Q: The target is a TNase-like domain-containing protein, with this sequence: MIKEQLYTFKANCYNVVDGDTIDVILDFGFDISADRRLRLLNVDTPERGQENYKEATEFVKDKVYNNEVLVQTYKDDNFGRYLANVYFGEDEVSLSDAIKESGLIKPNSKWNEGEQND

The starting minibinder is: SEEEIRAARRLLQRNPKLREAVIEIILEAASSGLTESEIRRLFSILISALSEAAGEGEPAEEAIAEVFERMREYAQEIGNESFAEALERLLRRR

Predicted structure:
Amino acid sequence: MIKEQLYTFKANCYNVVDGDTIDVILDFGFDISADRRLRLLNVDTPERGQENYKEATEFVKDKVYNNEVLVQTYKDDNFGRYLANVYFGEDEVSLSDAIKESGLIKPNSKWNEGEQND
Amino acid sequence: SEEEIRAARRLLQRNPKLREAVIEIILEAASSGLTESEIRRLFSILISALSEAAGEGEPAEEAIAEVFERMREYAQEIGNESFAEALERLLRRR
């Protein structure tokens, strides 16, 4: 079970890799920052070459590219990526939830079944 | 203080291994359930340790060891076993 995370980092998204993966600069304050690739928790979007790949990528880009986001990170053992909850906009909307509501996801992927109540 | 923050920043800019260790400690703390006030104290402890290391001209490896020791003491002080375990894993990888 993932432990409750009580601290949310500010970050700036500078690149959208695809619908469920973005690159950000995390801001820790005190002039400490880190460049990290984030894999969104609880959502799985189409891969390159699959239907809606471009649409999902553009949806995410419209929401977060060149914008400040709020991030809760979890360490990923698969190297080079952190799992994360990402929130955007003044209303601090969950990006994973927004993507799922758009329908631009892989059908039948277990990654889409987390956090969201069925 | 601003003076301590500037000293810590310069040290981190000059020492990539130390900078990465500090970043990993911060990310592990966030994942370990520290409260907002506990995170603010963590940053204060880090800045103080880094400022001292900068003033003494310590080699990067000595500064890393000192940072980990202070973080271990802090994890024990607040009773956060998850954070203490994470720190031990990070230290063993070095």

A: All the structures and binding effects discussed here are computed, and none has been measured.

Q: The first design changes the binder's alanine 30 to glycine, leucine 34 to phenylalanine and isoleucine 39 to methionine. How does it fare?

A: Predicted affinity is higher, and this becomes the parent sequence. Binder Phe34, in a loop, forms a backbone hydrogen bond with target Tyr7, where leucine only grazed target Leu6. In helix 3, the longer Met39 keeps isoleucine's contact with target Tyr7 and also reaches target Phe9. Gly30, in helix 2, loses most of alanine's contact with that same Phe9. No replacement can be credited alone.

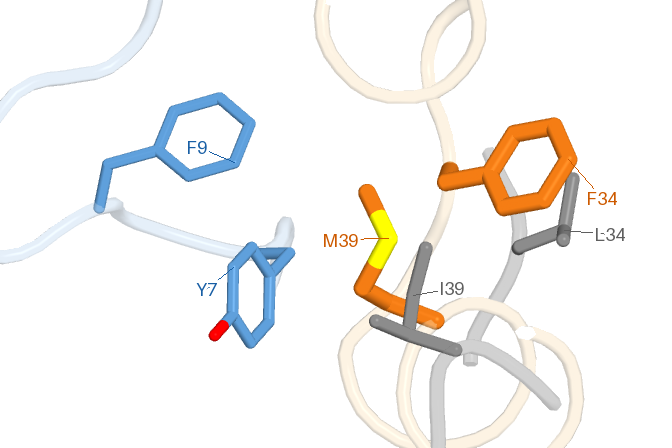
Binder isoleucine 39 to methionine and leucine 34 to phenylalanine near target Tyr7 and Phe9, with old side chains gray, new ones orange and target residues blue. Throughout, dashed lines are the polar contacts of just the one model drawn; the discussion ignores those that don't recur across predictions.

Q: What about phenylalanine 43 to histidine, in the binder's helix 3?

A: It comes out ahead in the prediction and is carried forward. Histidine still rests against target Phe30 and adds a hydrogen bond to the backbone of target Phe28. Binder Ala8, Arg9 and Leu46 also gain contact with target Phe30, though Met39 loses target Phe9. Histidine probably suits this spot because its ring can both pack and satisfy an exposed backbone group.

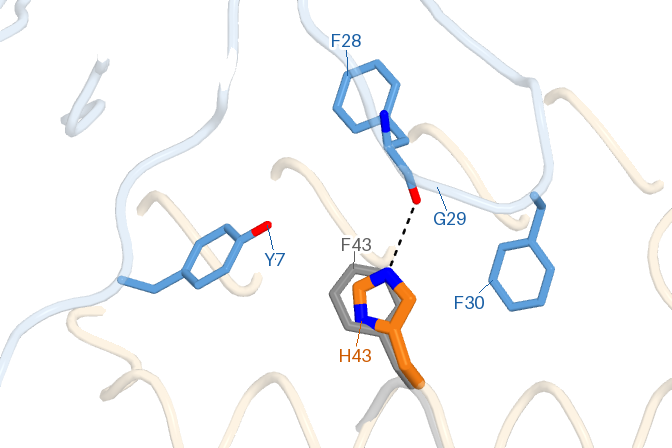
Binder phenylalanine 43 to histidine, with target Tyr7, Phe28, Gly29 and Phe30.

Q: And glutamate 36 to alanine, in the same helix?

A: Predicted affinity is about the same, so the parent sequence stays. Glutamate lies against target Tyr7, while alanine only brushes target Gln5, Leu6 and Tyr7. The glutamate's contact seems to contribute little.

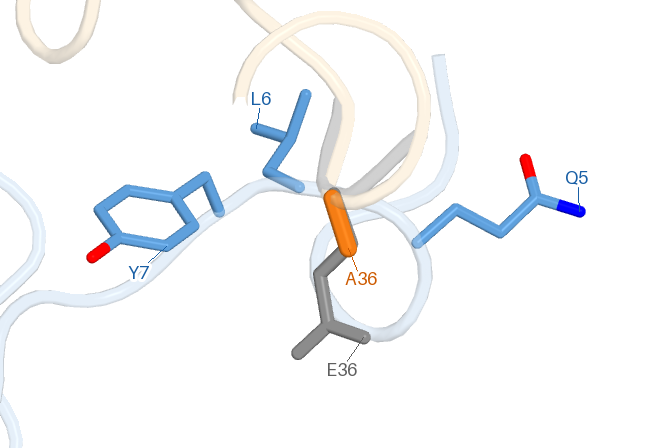
Binder glutamate 36 to alanine, with target Gln5, Leu6 and Tyr7.

Q: Suppose the binder takes leucine 12 to threonine in helix 1 and isoleucine 26 to valine in helix 2?

A: That design falls far behind in the prediction and is dropped. Both smaller side chains lose target Phe30, although Thr12 keeps target Ile32 and Val26 keeps target Phe9 and Phe28. The binder shifts: Gly30 gains a backbone hydrogen bond with target Tyr7, but Ala8 and Arg9 leave target Phe30, and Arg19 leaves target Ile32. Thinner hydrophobic cover around the target's Phe30 is a likely cause.

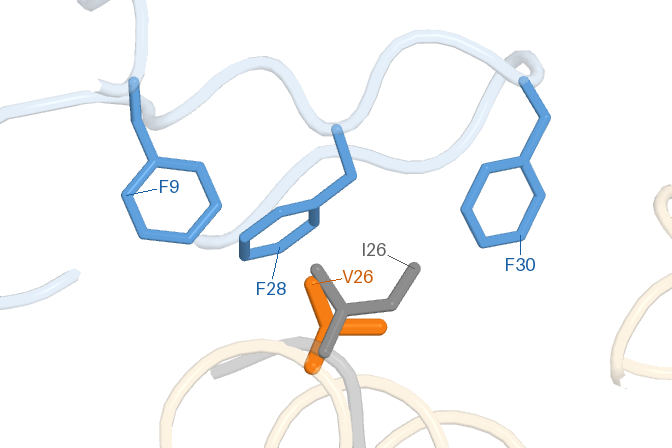
Binder isoleucine 26 to valine, with target Phe9, Phe28 and Phe30.

Q: How do leucine 27 to phenylalanine, in the binder's helix 2, and glutamate 36 to asparagine do together?

A: They give higher predicted affinity, and both enter the parent sequence. Binder Phe27 retains leucine's contacts with target Phe9, Phe28, Arg36, Thr73 and Tyr82, and extends to target Leu26. The larger ring plausibly fills this aromatic-rich patch on the target's strands more fully. Binder Asn36 stays against target Tyr7 and gains a backbone hydrogen bond with target Gln5. Either replacement could be contributing.

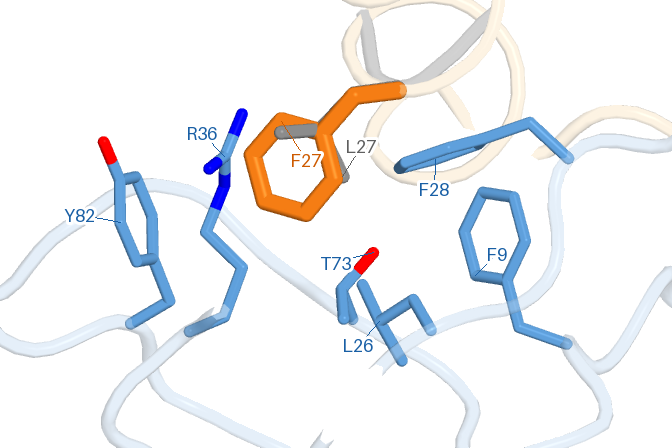
Binder leucine 27 to phenylalanine, with target Phe9, Leu26, Phe28, Arg36, Thr73 and Tyr82.

Q: What follows from phenylalanine 27 to methionine, with glutamate 38 to lysine and isoleucine 47 to serine in the binder's helix 3?

A: The prediction is essentially level, and the parent sequence is kept. Binder Met27 loses target Phe9 and Arg36 but holds the rest of the patch. Ser47 still touches target Phe30, and position 38 has no lasting target contact either way. Binder Thr35 and Ser37 gain hydrogen bonds to target Glu4, perhaps offsetting the losses, which include binder Ser31's packing against target Thr73 and Ser82's hydrogen bond to target Lys75.

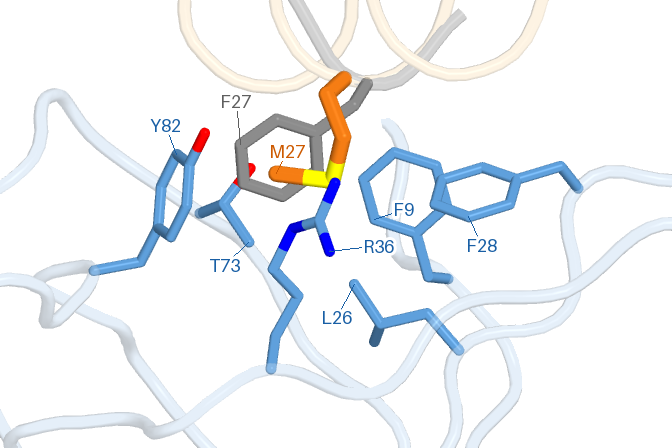
Binder phenylalanine 27 to methionine, with target Phe9, Leu26, Phe28, Arg36, Thr73 and Tyr82.

Q: Next are the binder's arginine 9 to histidine, serine 31 to alanine and methionine 39 to phenylalanine. What happens?

A: Predicted affinity is much lower, and none is kept. In helix 1, His9 touches target Phe30 and Asp31 but lacks arginine's salt bridge to the aspartate. In helix 2, Ala31 hydrogen-bonds to target Thr73 through its backbone, but loses serine's packing against target Thr73 and Tyr74. Binder Phe39 adds target Phe9 to its Tyr7 contact. The lost charge pair and hydroxyl may matter, though the effects cannot be separated.

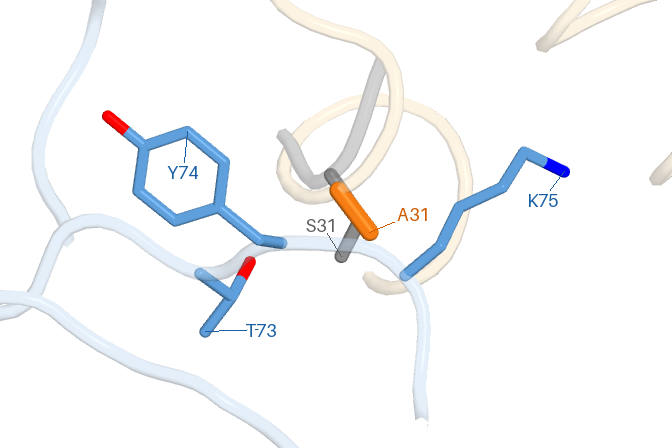
Binder serine 31 to alanine, with target Thr73, Tyr74 and Lys75.

Q: And leucine 46 to valine, in the binder's helix 3?

A: Predicted affinity hardly moves, leaving the parent sequence in place. Valine still meets target Phe30, so a smaller hydrophobic residue appears sufficient. Binder Ser37 gains a backbone hydrogen bond to target Glu4, while Ala8 loses target Phe30 and Ser82 loses its bond to target Lys75.

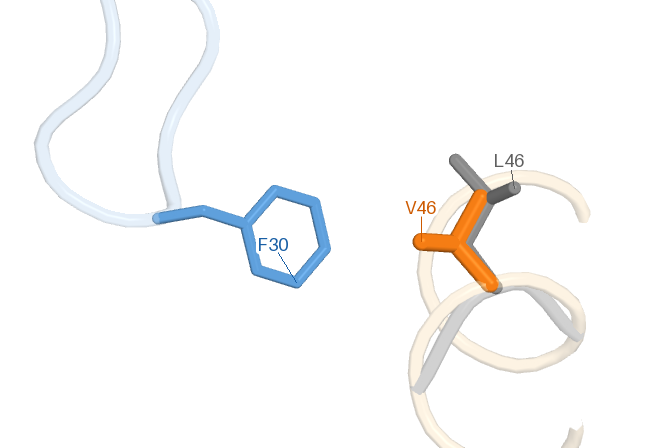
Binder leucine 46 to valine, with target Phe30.

Q: What does histidine 43 to asparagine do in the binder?

A: It comes out far behind in the prediction and is discarded. The binder cannot be placed reliably, so the new contacts are unknown. Asparagine can donate a hydrogen bond, but lacks the ring that histidine and phenylalanine both set against target Phe30. Polarity alone seems insufficient here.

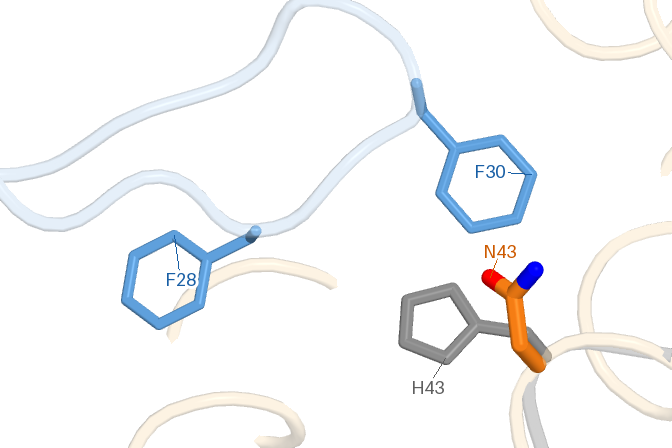
Binder histidine 43 to asparagine, laid onto the parent's pose, with target Phe28 and Phe30.

Q: How about the binder's glutamate 38 to glutamine?

A: There is no appreciable change in predicted affinity, and the parent sequence stands. Neither residue keeps a persistent contact with the target, which probably explains why removing the charge matters so little.

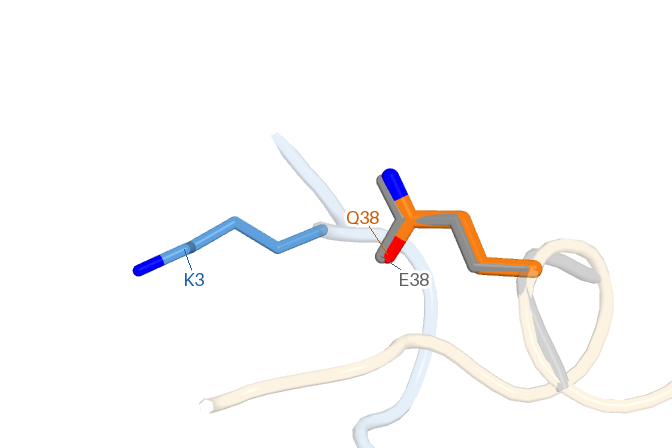
Binder glutamate 38 to glutamine, with target Lys3.

Q: What if the binder has phenylalanine 27 to valine and isoleucine 47 to tryptophan?

A: Predicted affinity is far lower, so the pair is set aside. Of the patch that phenylalanine covers, binder Val27 reaches only target Phe28 and Tyr82. Trp47 still touches target Phe30, but binder Ala8 and Arg9 lose that residue, and Leu12 loses target Ile32. Valine may underfill its site, tryptophan may crowd helix 1 away, or both.

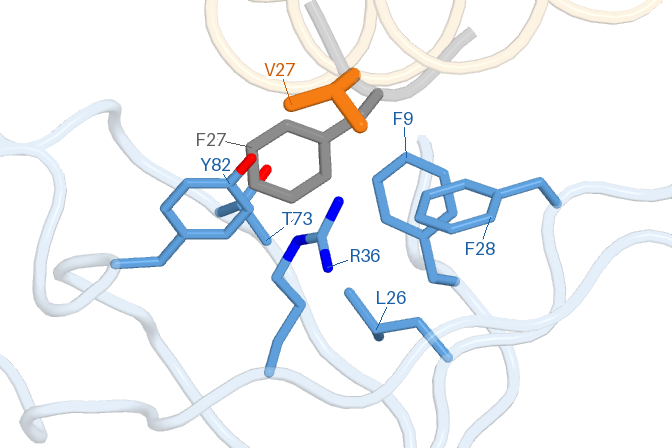
Binder phenylalanine 27 to valine, with target Phe9, Leu26, Phe28, Arg36, Thr73 and Tyr82.

Q: Another design combines the binder's leucine 12 to phenylalanine, valine 22 to phenylalanine and histidine 43 to methionine. Where does it land?

A: Far behind the parent sequence in the prediction, and it goes no further. Binder Met43 touches target Phe30 but cannot make histidine's hydrogen bond. Phe12 and Phe22, the latter in helix 2, both keep target Ile32, yet binder Phe12, Ala8 and Ile26 lose target Phe30. New contacts from binder Ile5 to target Phe30 and from Arg19 to the target Ser33 backbone apparently do not compensate.

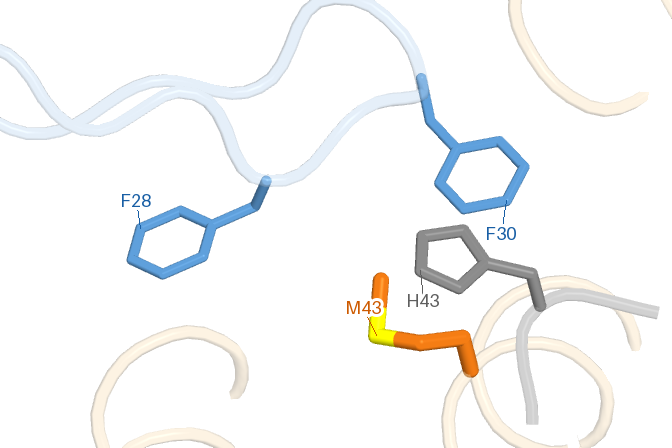
Binder histidine 43 to methionine, with target Phe28 and Phe30.

Q: And arginine 19 to histidine, in the binder's helix 2, with glutamate 38 to lysine?

A: Predicted affinity is much lower, and the parent sequence is retained. Binder His19 touches target Ile32 as arginine does, and Lys38 makes no lasting target contact. Binder Ser31's packing against target Thr73 and Ser82's bond to target Lys75 disappear, but those losses and Lys38 also occur in the level Met27 design. Suspicion falls on position 19, though the contacts do not explain the drop.

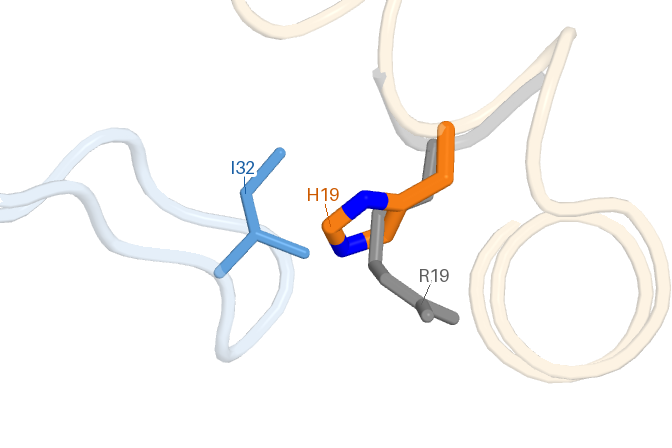
Binder arginine 19 to histidine, with target Ile32.

Q: What comes of the binder's glutamate 38 to serine and leucine 46 to tyrosine?

A: The design ends up far behind in the prediction and is not kept. Ser38 has no persistent target contact. Tyr46 stays on target Phe30 and binder Ile5 joins it, but binder Ile26 loses that residue, Leu12 loses target Ile32, and His43 loses its hydrogen bond. Tyrosine's bulk probably disturbs its neighbors.

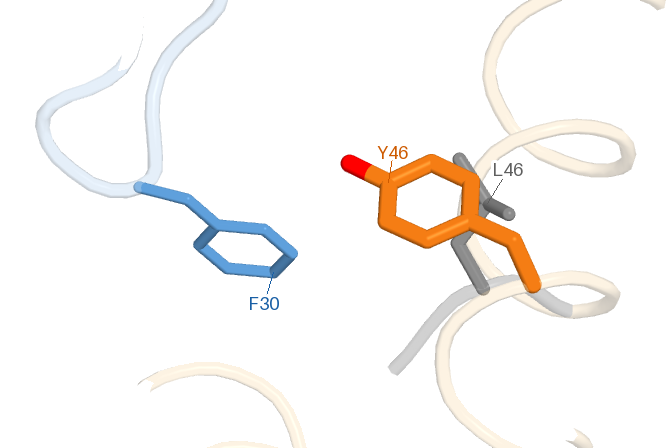
Binder leucine 46 to tyrosine, with target Phe30.

Q: Consider the binder's phenylalanine 27 to glycine, glycine 30 to glutamine and leucine 46 to arginine. What is the result?

A: Much lower predicted affinity, with no dependable placement, so all are dropped. Gly27 removes the ring covering the target's strands, Gln30 adds bulk near target Phe9 and Thr73, and Arg46 puts a charge where leucine meets target Phe30. Any of these could be responsible.

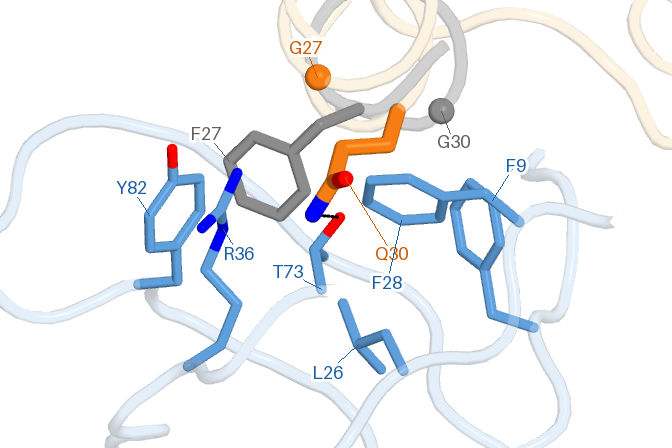
Binder phenylalanine 27 to glycine and glycine 30 to glutamine, with target Phe9, Leu26, Phe28, Arg36, Thr73 and Tyr82.

Q: And the binder's asparagine 36 to phenylalanine with isoleucine 47 to methionine?

A: This pair comes out far behind in the prediction and is left out. In the parent sequence, Asn36 lies along target Gln5 and Tyr7, and Ile47 against target Phe30. The new binding arrangement is too uncertain to show which contact suffers.

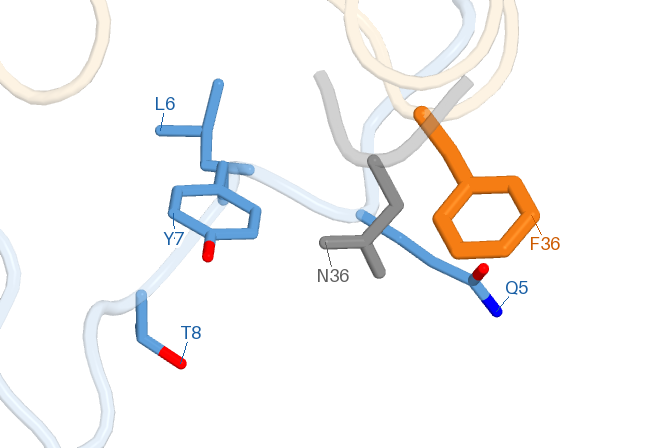
Binder asparagine 36 to phenylalanine, laid onto the parent's pose, with target Gln5, Leu6, Tyr7 and Thr8.

Q: How does the binder's glutamate 38 to aspartate compare?

A: Predicted affinity is practically unchanged, as is the parent sequence. Aspartate likewise finds no lasting target partner. Binder Ser82 loses its hydrogen bond to target Lys75, which again appears dispensable.

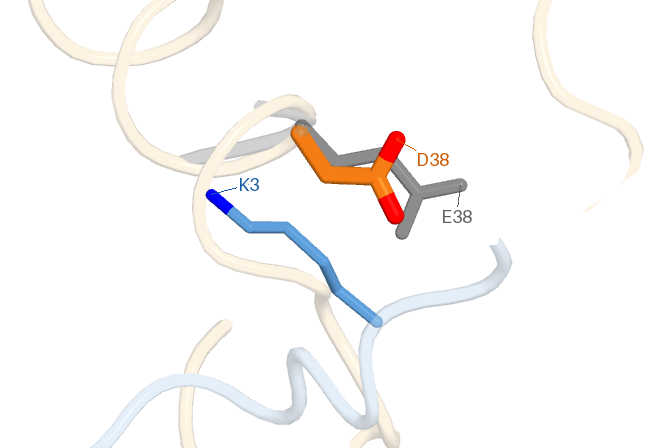
Binder glutamate 38 to aspartate, with target Lys3.

Q: What about the binder's asparagine 36 to alanine?

A: Predicted affinity is far lower, with no reliable placement, and asparagine stays. Alanine was tolerated here in an earlier parent sequence, with Leu27, so its effect seems to depend on context. Asparagine's hydrogen bond to target Gln5 uses backbone atoms that alanine also has, so the contacts do not fully explain the loss.

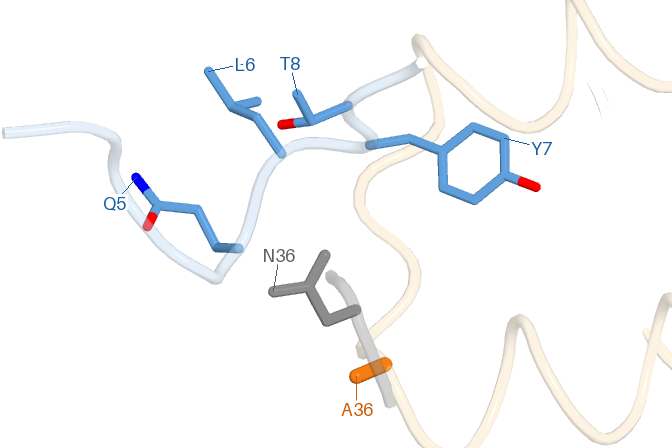
Binder asparagine 36 to alanine, with target Gln5, Leu6, Tyr7 and Thr8.

Q: And the binder's methionine 39 to isoleucine?

A: It falls far behind in the prediction, without a trustworthy binding arrangement, and is not adopted. Flexible methionine may fit against target Tyr7 better than branched isoleucine in these surroundings. Isoleucine does make that contact in the starting design, so this preference may also depend on the other replacements.

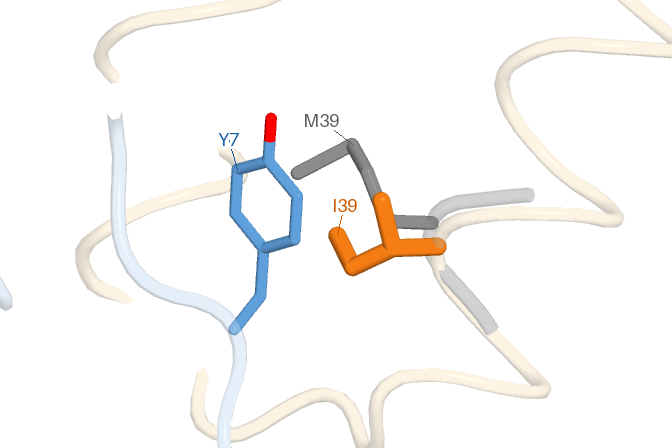
Binder methionine 39 to isoleucine, laid onto the parent's pose, with target Tyr7.

Q: Which design is best overall?

A: The one carrying Phe27, Gly30, Phe34, Asn36, Met39 and His43. Its predicted affinity is much higher than the starting design's, and its interface is modelled with confidence. Its sequence is: SEEEIRAARRLLQRNPKLREAVIEIIFEAGSSGFTNSEMRRLHSILISALSEAAGEGEPAEEAIAEVFERMREYAQEIGNESFAEALERLLRRR

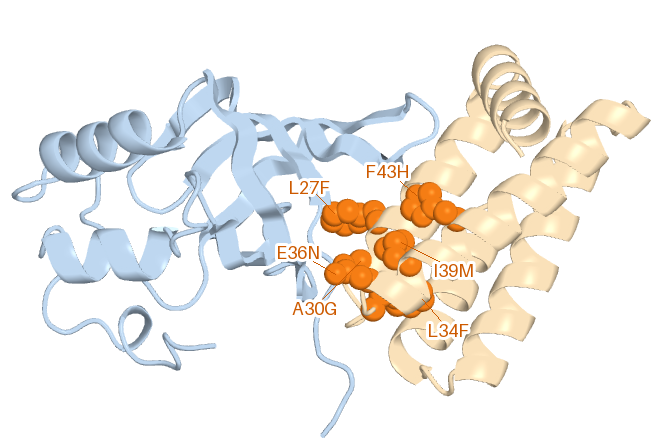
The final complex, with the target pale blue, the binder pale orange and side chains that differ from the start as orange spheres.

Q: What does this target want from a binder?

A: The predictions favor close hydrophobic cover with well-placed polar contacts. Binder position 27 suits a large nonpolar side chain over the patch around target Phe9, Phe28 and Tyr82: phenylalanine is in the best design, and methionine appears tolerable. Position 43 favors histidine, which meets target Phe30 while hydrogen-bonding to the target Phe28 backbone.

Binder Leu12, Val22, Ile23, Ile26, Leu46 and Ile47 supply medium-sized aliphatic cover around target Phe28, Phe30 and Ile32. Along target Gln5 and Tyr7, the predictions favor keeping binder Phe34, Asn36 and Met39. Binder Arg9, paired with target Asp31, Arg19 beside target Ile32, and Ser31, bonded to target Thr73, look worth retaining, though none is changed alone. Position 38 accepts several polar residues.

The clearest replacements to avoid in this binder are Asn43, Ala36 and Ile39. Combined replacements also argue, less directly, against very small residues at 27, shrinking 12 and 26 together, and bulky aromatics at 12, 22, 46 or 47.